The target was Coil containing protein from unclassified Caudoviricetes.

Target sequence: MATNTDTVFVTWVYANRTFDAMTENGCINFSTSIEELNSSLRAKGYERAGALEWRLKDEQNKTNRI

Starting antibody Fv, numbered sequentially along each chain: VH: EVQLVQSGAEVKKPGASVKVSCKASGYTFTNYEIHWVRQAPGQGLEWIGGIDPKNGEAFYRRKFQGRVTMTADTSTSTVYMELSSLRSEDTAVYYCARLGKSSRRFDYWGQGTLVTVSS VL: DVQVTQSPSSLSASVGDRVTITCRSSESIEIEEDDYLLSWYLHKPGKAPQLLIYEASKRASGVPDRFSGSGSGTDFTLTISSLQPEDFATYYCQQGFYAPLTFGQGTKVEIK

Folding the sequences together gives this model.
């Protein structure tokens, strides 16, 4: 099974007025700017798998993608 | 196959409470939020709130804050919505719907539960 | 809160007509270039709402080709290329970018 941080979903949190990047283990980053959050996720090694969905990019997975 | 099956119609008097159930099947229950949307006669769709069944956290539209409670029972894959202090304007069909995570769309809906509040 | 406003509120059309419904968001709902969190639903009396379009232009599984969505910025369109008798319904747009999630007020499509 993939680790709890392999998949990130982005959500808007009204109380904080932030976009939060959420994993099974909780929030791994947040920003008031969706552009900054997206850049941060790319820097952490994620790539977009859907509009609000990010998956951890694996060097091995990249060459062996099914 | 993903299904959301709701409890049957309810008739209530003003001031009472109603509890509607929504049983999910065909997917991993804790991976998706369940939200509630209602439609009163002659009106459009109105979002009420939702619940994350993984941790039981619920969130409600301000209009309903204080009158609505949403709970989840992971052992039965069932979400409940309880609306208290009912008024005639609460007469509506209440729907549960699964929120897709990748684009926050309601991809599967329950069949609806008519709640009638008669004065 | 982000409001989505539909136009028109209702319309009458014949089977075979091209129908266009618009939805305007009070704020940008773009997650990244050309990705918009705007969905369209069909709702018939006595039935559950049905997802038609998500991310402004993507058809949900099983939805006929006559349904298409488009738009950019804050302006979005649902098009039914050739109206069928089963398309008599009320249509709703919904934004999914900000909480609370919000629906348009609906567009009732009446046959004839």
């Amino acid at each position: 099974m993939a680790t709890n941080t392999d998949t990130v979903f982005v959500t808007w949190v009204y109380a904080n007025r932030t976009f939060d990047a959420m994993t099974e283990n909780g929030c791994i980053n947040f920003s008031t700017s969706i552009e900054e959050l997206n850049s941060s996720l790319r820097a952490k090694g994620y790539e977009r798998a859907g509009a609000l969905e990010w998956r951890l990019k694996d060097e091995q997975n990249k060459t062996n993608r099914i | 196959e993903v299904q959301l099956v709701q409890s049957g119609a309810e008739v209530k008097k003003p001031g009472a409470s109603v509890k509607v159930s929504c049983k999910a099947s065909g997917y991993t229950f804790t991976n998706y939020e369940i939200h509630w949307v209602r439609q009163a006669p002659g009106q459009g769709l109105e979002w009420i709130g939702g619940i994350d069944p993984k941790n039981g956290e619920a969130f409600y539209r301000r209009k309903f804050q204080g009158r609505v409670t949403m709970t989840a029972d992971t052992s039965t894959s069932t979400v409940y919505m309880e609306l208290s202090s009912l008024r005639s304007e609460d007469t509506a069909v209440y729907y549960c719907a699964r929120l897709g995570k990748s684009s926050r769309r309601f991809d599967y809906w329950g069949q609806g539960t008519l709640v009638t509040v008669s004065s | 809160d982000v409001q989505v406003t539909q136009s028109p509120s209702s319309l009458s059309a014949s089977v075979g007509d091209r129908v266009t419904i618009t939805c305007r968001s009070s704020e940008s709902i773009e997650i990244e270039e050309d990705d918009y969190l705007l969905s369209w639903y069909l709702h018939k009396p006595g039935k559950a709402p049905q997802l038609l379009i998500y991310e402004a232009s993507k058809r949900a599984s099983g939805v006929p080709d006559r349904f298409s969505g488009s738009g950019s910025g804050t302006d979005f369109t649902l098009t039914i290329s050739s109206l069928q008798p089963e398309d008599f319904a009320t249509y709703y747009c919904q934004q999914g970018f900000y909480a609370p999630l919000t629906f348009g007020q609906g567009t009732k499509v009446e046959i004839k």

Structures and effects on binding were all computed from a prediction model's view of the interface, and none was measured.

The first mutant was VL E55Q, in CDR-L2. The starting design had no reliable placement on the target, so E55 had no assignable contacts. The mutation was predicted to be neutral, and the start remained the reference, the best design so far and the parent of the next mutant. Removing this charge left the placement just as uncertain.

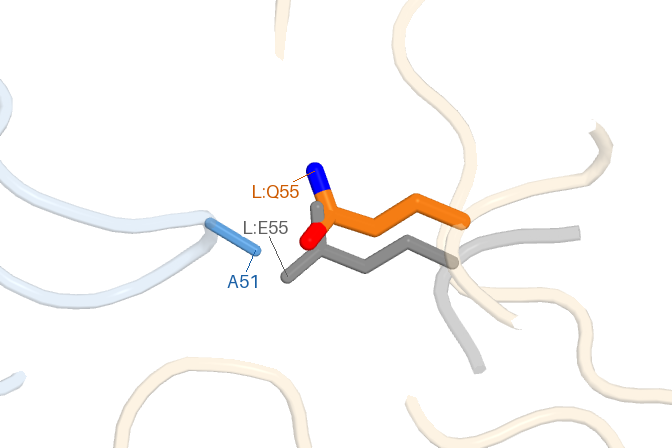
VL E55Q near target A51, with the old side chain in gray, the new one in orange and target residues in blue. Throughout, dashed lines are the polar contacts of just the one model drawn; some don't hold up in repeat predictions, and the text doesn't count them.

VL Y98D replaced a CDR-L3 aromatic, also without defined partners, with a small acid. Predicted affinity stayed about level, and the reference kept its tyrosine. With neither complex resolved, this said little about the position.

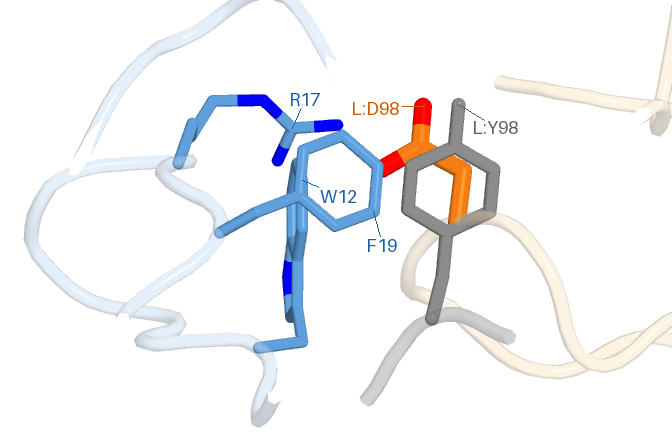
VL Y98D with target W12, R17 and F19.

In CDR-L1, VL D35I exchanged an aspartate, whose contacts were likewise unknown, for a branched hydrophobic residue. This mutant was predicted to bind better and became the reference. The Fv now took up a defined position, with VL I35 against target R48 and A51. Isoleucine probably suited the alanine methyl and the aliphatic stem of the arginine, where a carboxylate would be costly to bury.

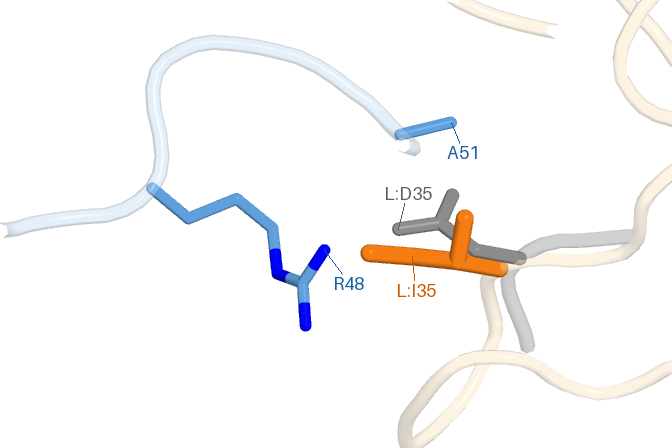
VL D35I with target R48 and A51.

VH K101W put an indole in place of a CDR-H3 lysine that rested on target F9. The mutation was predicted to be deleterious. Tryptophan still met F9, and VL A99 gained a contact with target W12, so the contacts did not explain the decline. Lysine's charge or flexibility may have mattered.

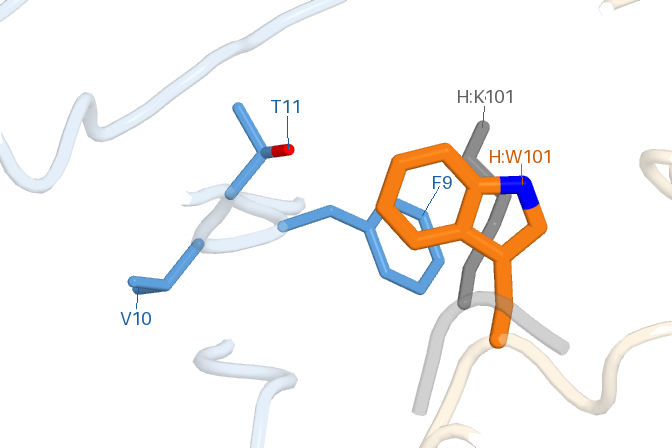
VH K101W with target F9, V10 and T11.

VH K101D + VL I35E placed acids at the positions touching target F9 and target R48 and A51, respectively. Predicted affinity fell sharply, and the complex lost its defined arrangement. Returning a carboxylate to VL 35 plausibly undid the nonpolar packing there, although the VH charge reversal could also have contributed.

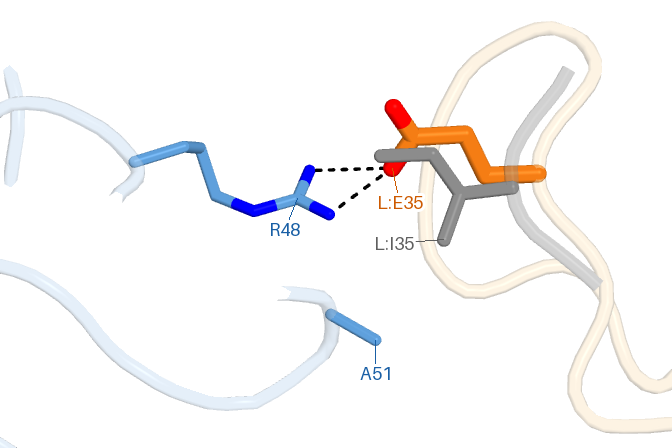
VL I35E with target R48 and A51.

Next, VH S103F enlarged a CDR-H3 serine that only grazed target A51 and L52. The mutant was predicted to bind far worse and could not be placed reliably. There may have been too little room for a phenyl ring where this loop approached the target.

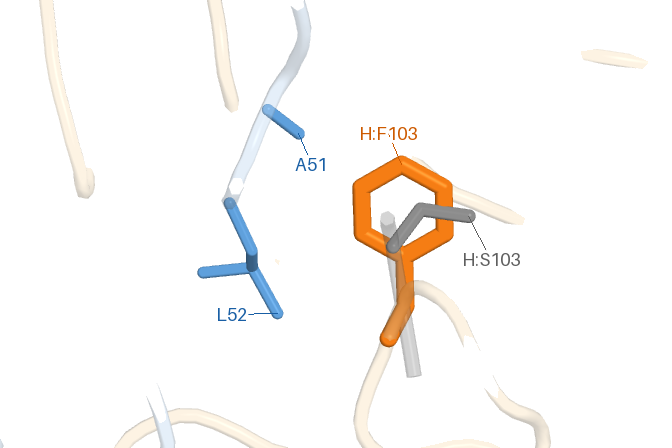
VH S103F with target A51 and L52.

VL F97L + Y98V made two CDR-L3 aromatics aliphatic. F97 had lain against target F19 and I34, and Y98 against target W12 and F19. The pair was predicted to boost binding and was carried forward. L97 kept F19 but gave up I34, while V98 retained both partners. Smaller side chains may have fitted this aromatic patch more easily, but neither mutation was tested alone.

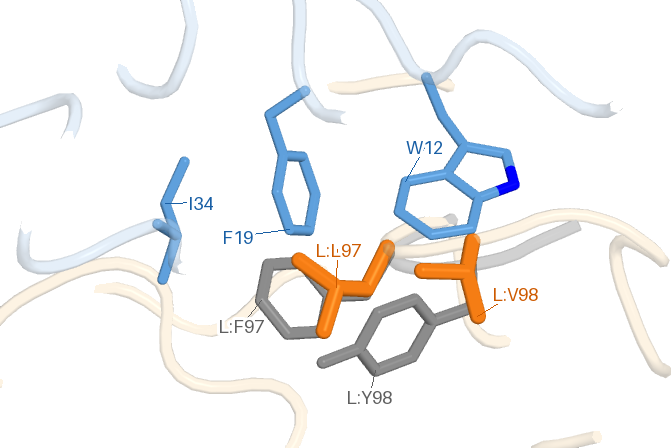
VL F97L + Y98V with target W12, F19 and I34.

VL E32N + V98K altered a CDR-L1 glutamate that formed salt bridges with target R42 and R48, along with the valine on target W12 and F19. Predicted affinity fell. N32 still touched R48 but made neither bridge, and K98 stayed on the aromatics. The contacts of VH K101 with target F9 and VL L37 with target L52 also disappeared. Lost charge pairing and a lysine on a nonpolar surface were both plausible costs.

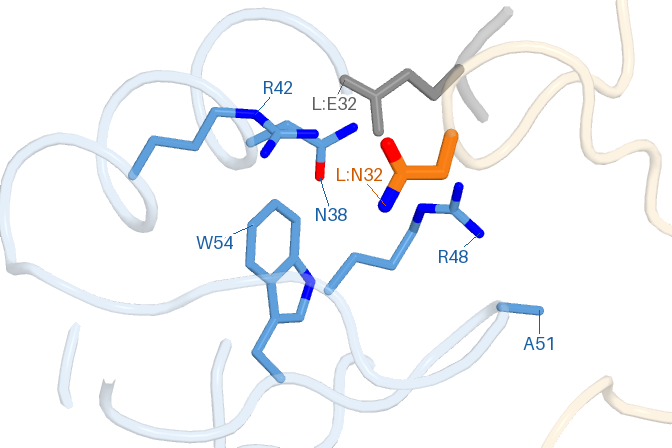
VL E32N with target N38, R42, R48, A51 and W54.

VL A99I extended a CDR-L3 alanine that sat against target Y14. It was predicted to be neutral and was not kept. I99 touched target W12 and Y14 and made a backbone hydrogen bond to W12. VH R62 gained a hydrogen bond to Y14, and VH R104 reached target T11 and W12, while VH F59 lost Y14. A longer list of contacts thus brought no clear predicted gain.

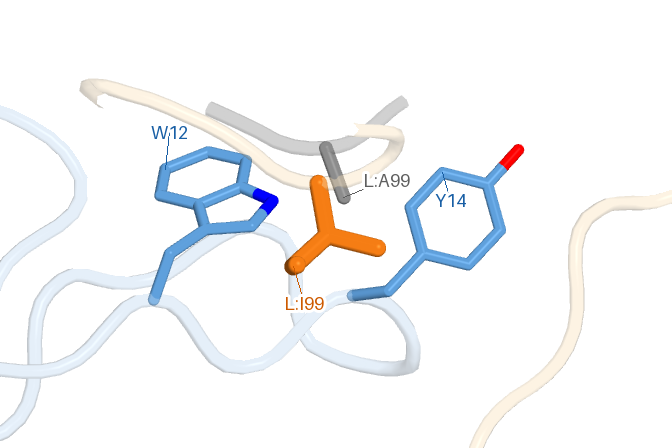
VL A99I with target W12 and Y14.

With VH R104N, a CDR-H3 arginine lying on target L52 became a short, uncharged amide. Predicted binding hardly changed, and the reference stood. Asparagine preserved the L52 contact, though VH F59 lost target Y14 and VL I31 lost target A51. The positive charge appeared dispensable here.

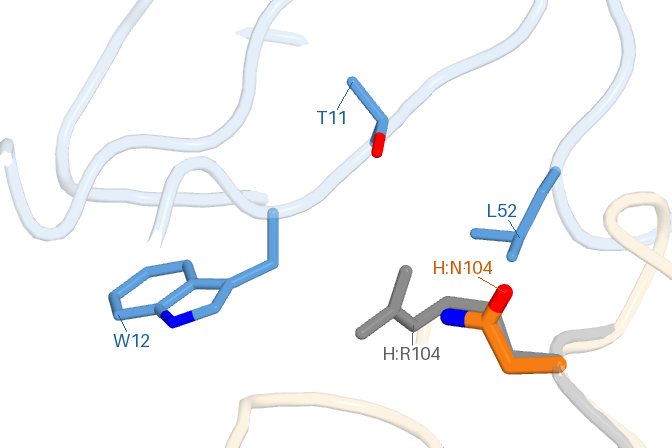
VH R104N with target T11, W12 and L52.

VL I31V + V98Y trimmed a CDR-L1 isoleucine and restored the CDR-L3 tyrosine. I31 had touched target I34, A51 and L52, with a backbone hydrogen bond to target N38, while V98 lay on target W12 and F19. The combination was predicted to be beneficial and became the reference. V31 kept only the hydrogen bond and L52, and Y98 met the same two aromatics. A ring may have covered them better than valine did, which would suggest that F97L drove the earlier CDR-L3 gain, but I31V could also have helped here.

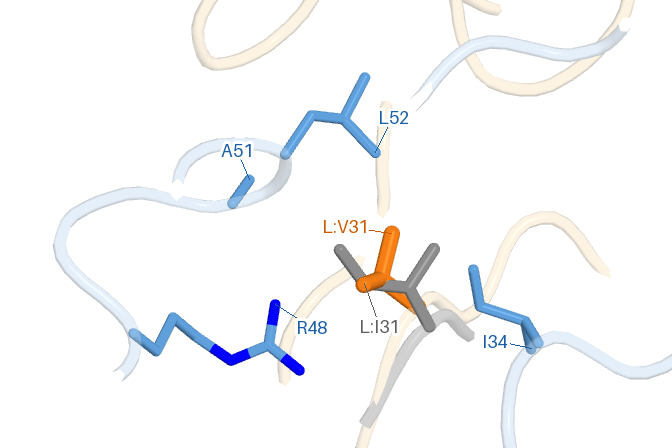
VL I31V with target I34, R48, A51 and L52.

VL Y98H + A99L changed that tyrosine on target W12 and F19 and its neighbor, which by now only brushed target W12 and Y14. The mutant was predicted to bind worse. L99 settled against W12 and Y14, but H98 scarcely reached W12 and F19. The smaller, more polar ring probably gave up more than leucine added.

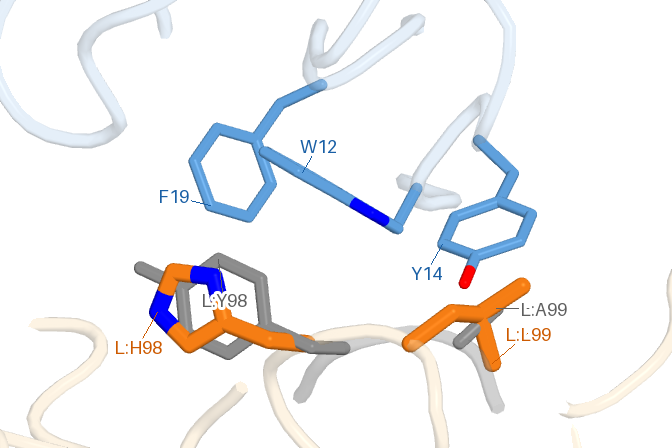
VL Y98H + A99L with target W12, Y14 and F19.

In CDR-H3, VH S102D + S103H replaced two serines. S102 had formed main-chain hydrogen bonds with the backbone of target A51 and L52, which S103 touched lightly. Together the mutations were predicted to diminish binding. D102 kept the main-chain bond to L52, contacted target G50 and hydrogen-bonded to the backbone of target A51, L52 and E53, but it also lay near the E53 carboxylate. H103 only skimmed A51. Charge repulsion, or bulk at VH 103 as suspected for phenylalanine, may have outweighed the extra bonds.

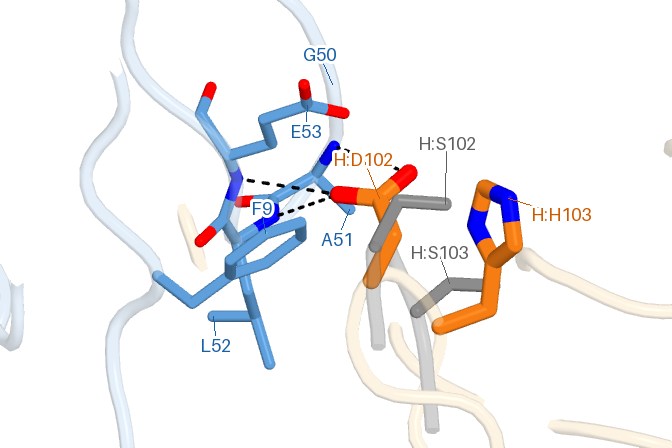
VH S102D + S103H with target F9, G50, A51, L52 and E53.

VH S102G + VL E32I changed both the serine paired with the backbone of target A51 and L52 and the glutamate bridging target R42 and R48. Predicted affinity dropped steeply. G102 bonded only to L52, and I32 lay against target N38, R48 and W54 with no charge to pair. VL E33 picked up a salt bridge to R42, and VL V31 reached target I34 and A51, evidently without compensating. The missing E32 bridges, a looser CDR-H3 or both were the likely causes.

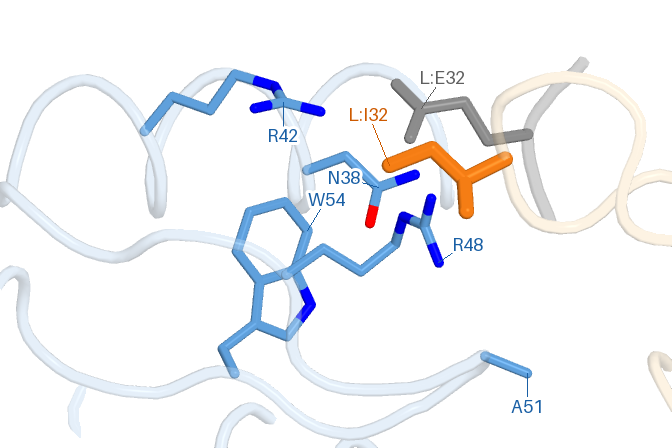
VL E32I with target N38, R42, R48, A51 and W54.

VH K101E + VL I35P reversed the charge of the lysine on target F9 and put proline at the position touching target R48 and A51. This was predicted to be strongly deleterious, and no dependable binding mode remained. Proline may have distorted CDR-L1, or an acid at VH 101 may have been poorly tolerated; the effects could not be separated.

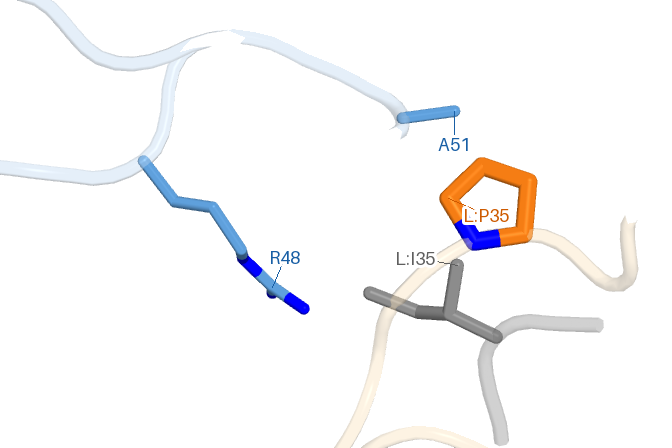
VL I35P with target R48 and A51.

VH G100V added a branched side chain to a CDR-H3 glycine that had no consistent contact with the target. Predicted affinity rose, making this the reference. Valine had no consistent contact either, and VL V31 lost target L52, so the contacts offered no explanation. Valine might have restricted the loop to a favorable shape.

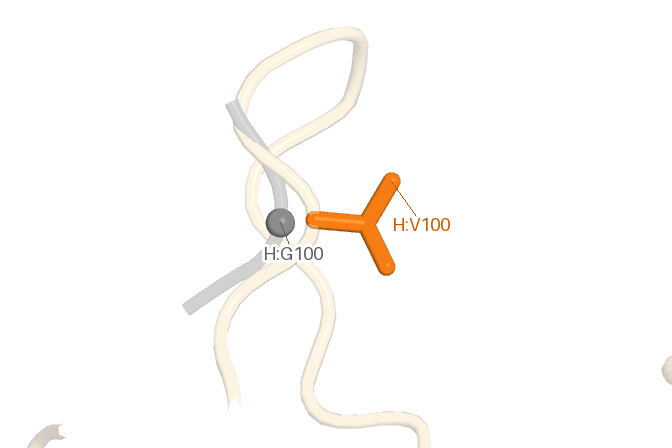
VH G100V, with no target residue near enough to draw.

The best design overall carried VH G100V and VL I31V + D35I + F97L. It was predicted to bind far better than the start, with moderate confidence in the modelled interface.

Final sequence: VH: EVQLVQSGAEVKKPGASVKVSCKASGYTFTNYEIHWVRQAPGQGLEWIGGIDPKNGEAFYRRKFQGRVTMTADTSTSTVYMELSSLRSEDTAVYYCARLVKSSRRFDYWGQGTLVTVSS VL: DVQVTQSPSSLSASVGDRVTITCRSSESIEVEEDIYLLSWYLHKPGKAPQLLIYEASKRASGVPDRFSGSGSGTDFTLTISSLQPEDFATYYCQQGLYAPLTFGQGTKVEIK

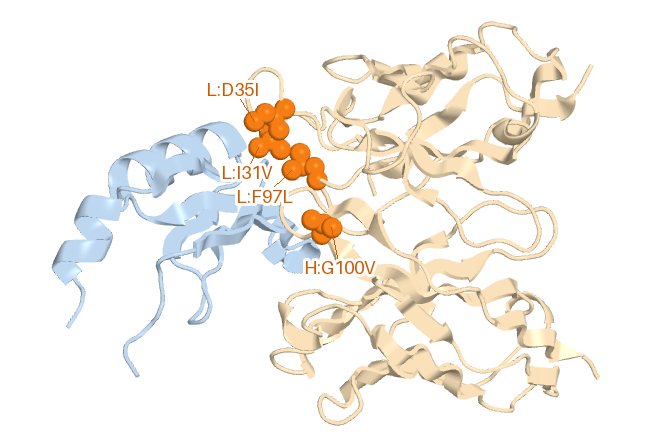
The final complex, with the target in pale blue, the binder in pale orange and side chains that differ from the start as orange spheres.

For a binder to this target, the predictions favored a CDR-L1 that combined charge with nonpolar packing: glutamate at VL 32 for target R42 and R48, and isoleucine at VL 35 for target R48 and A51. Nearby, VL V31 made a backbone hydrogen bond to target N38, while VL L37 and E55 touched target L52 and A51, respectively. In CDR-L3, the preferred pair was leucine at VL 97 on target F19 and tyrosine at VL 98 on target W12 and F19.

In CDR-H3, they favored valine at VH 100, lysine at VH 101 against target F9, and serines at VH 102 and 103, where the loop paired with the backbone of target A51 and L52. VH 104 accepted arginine or asparagine on L52. The predictions argued against large aromatics at VH 101 or 103. On the weaker evidence of double mutants, they also disfavored acids at VH 101 or 102, glycine at VH 102, loss of the VL 32 charge, glutamate or proline at VL 35, and lysine or histidine at VL 98.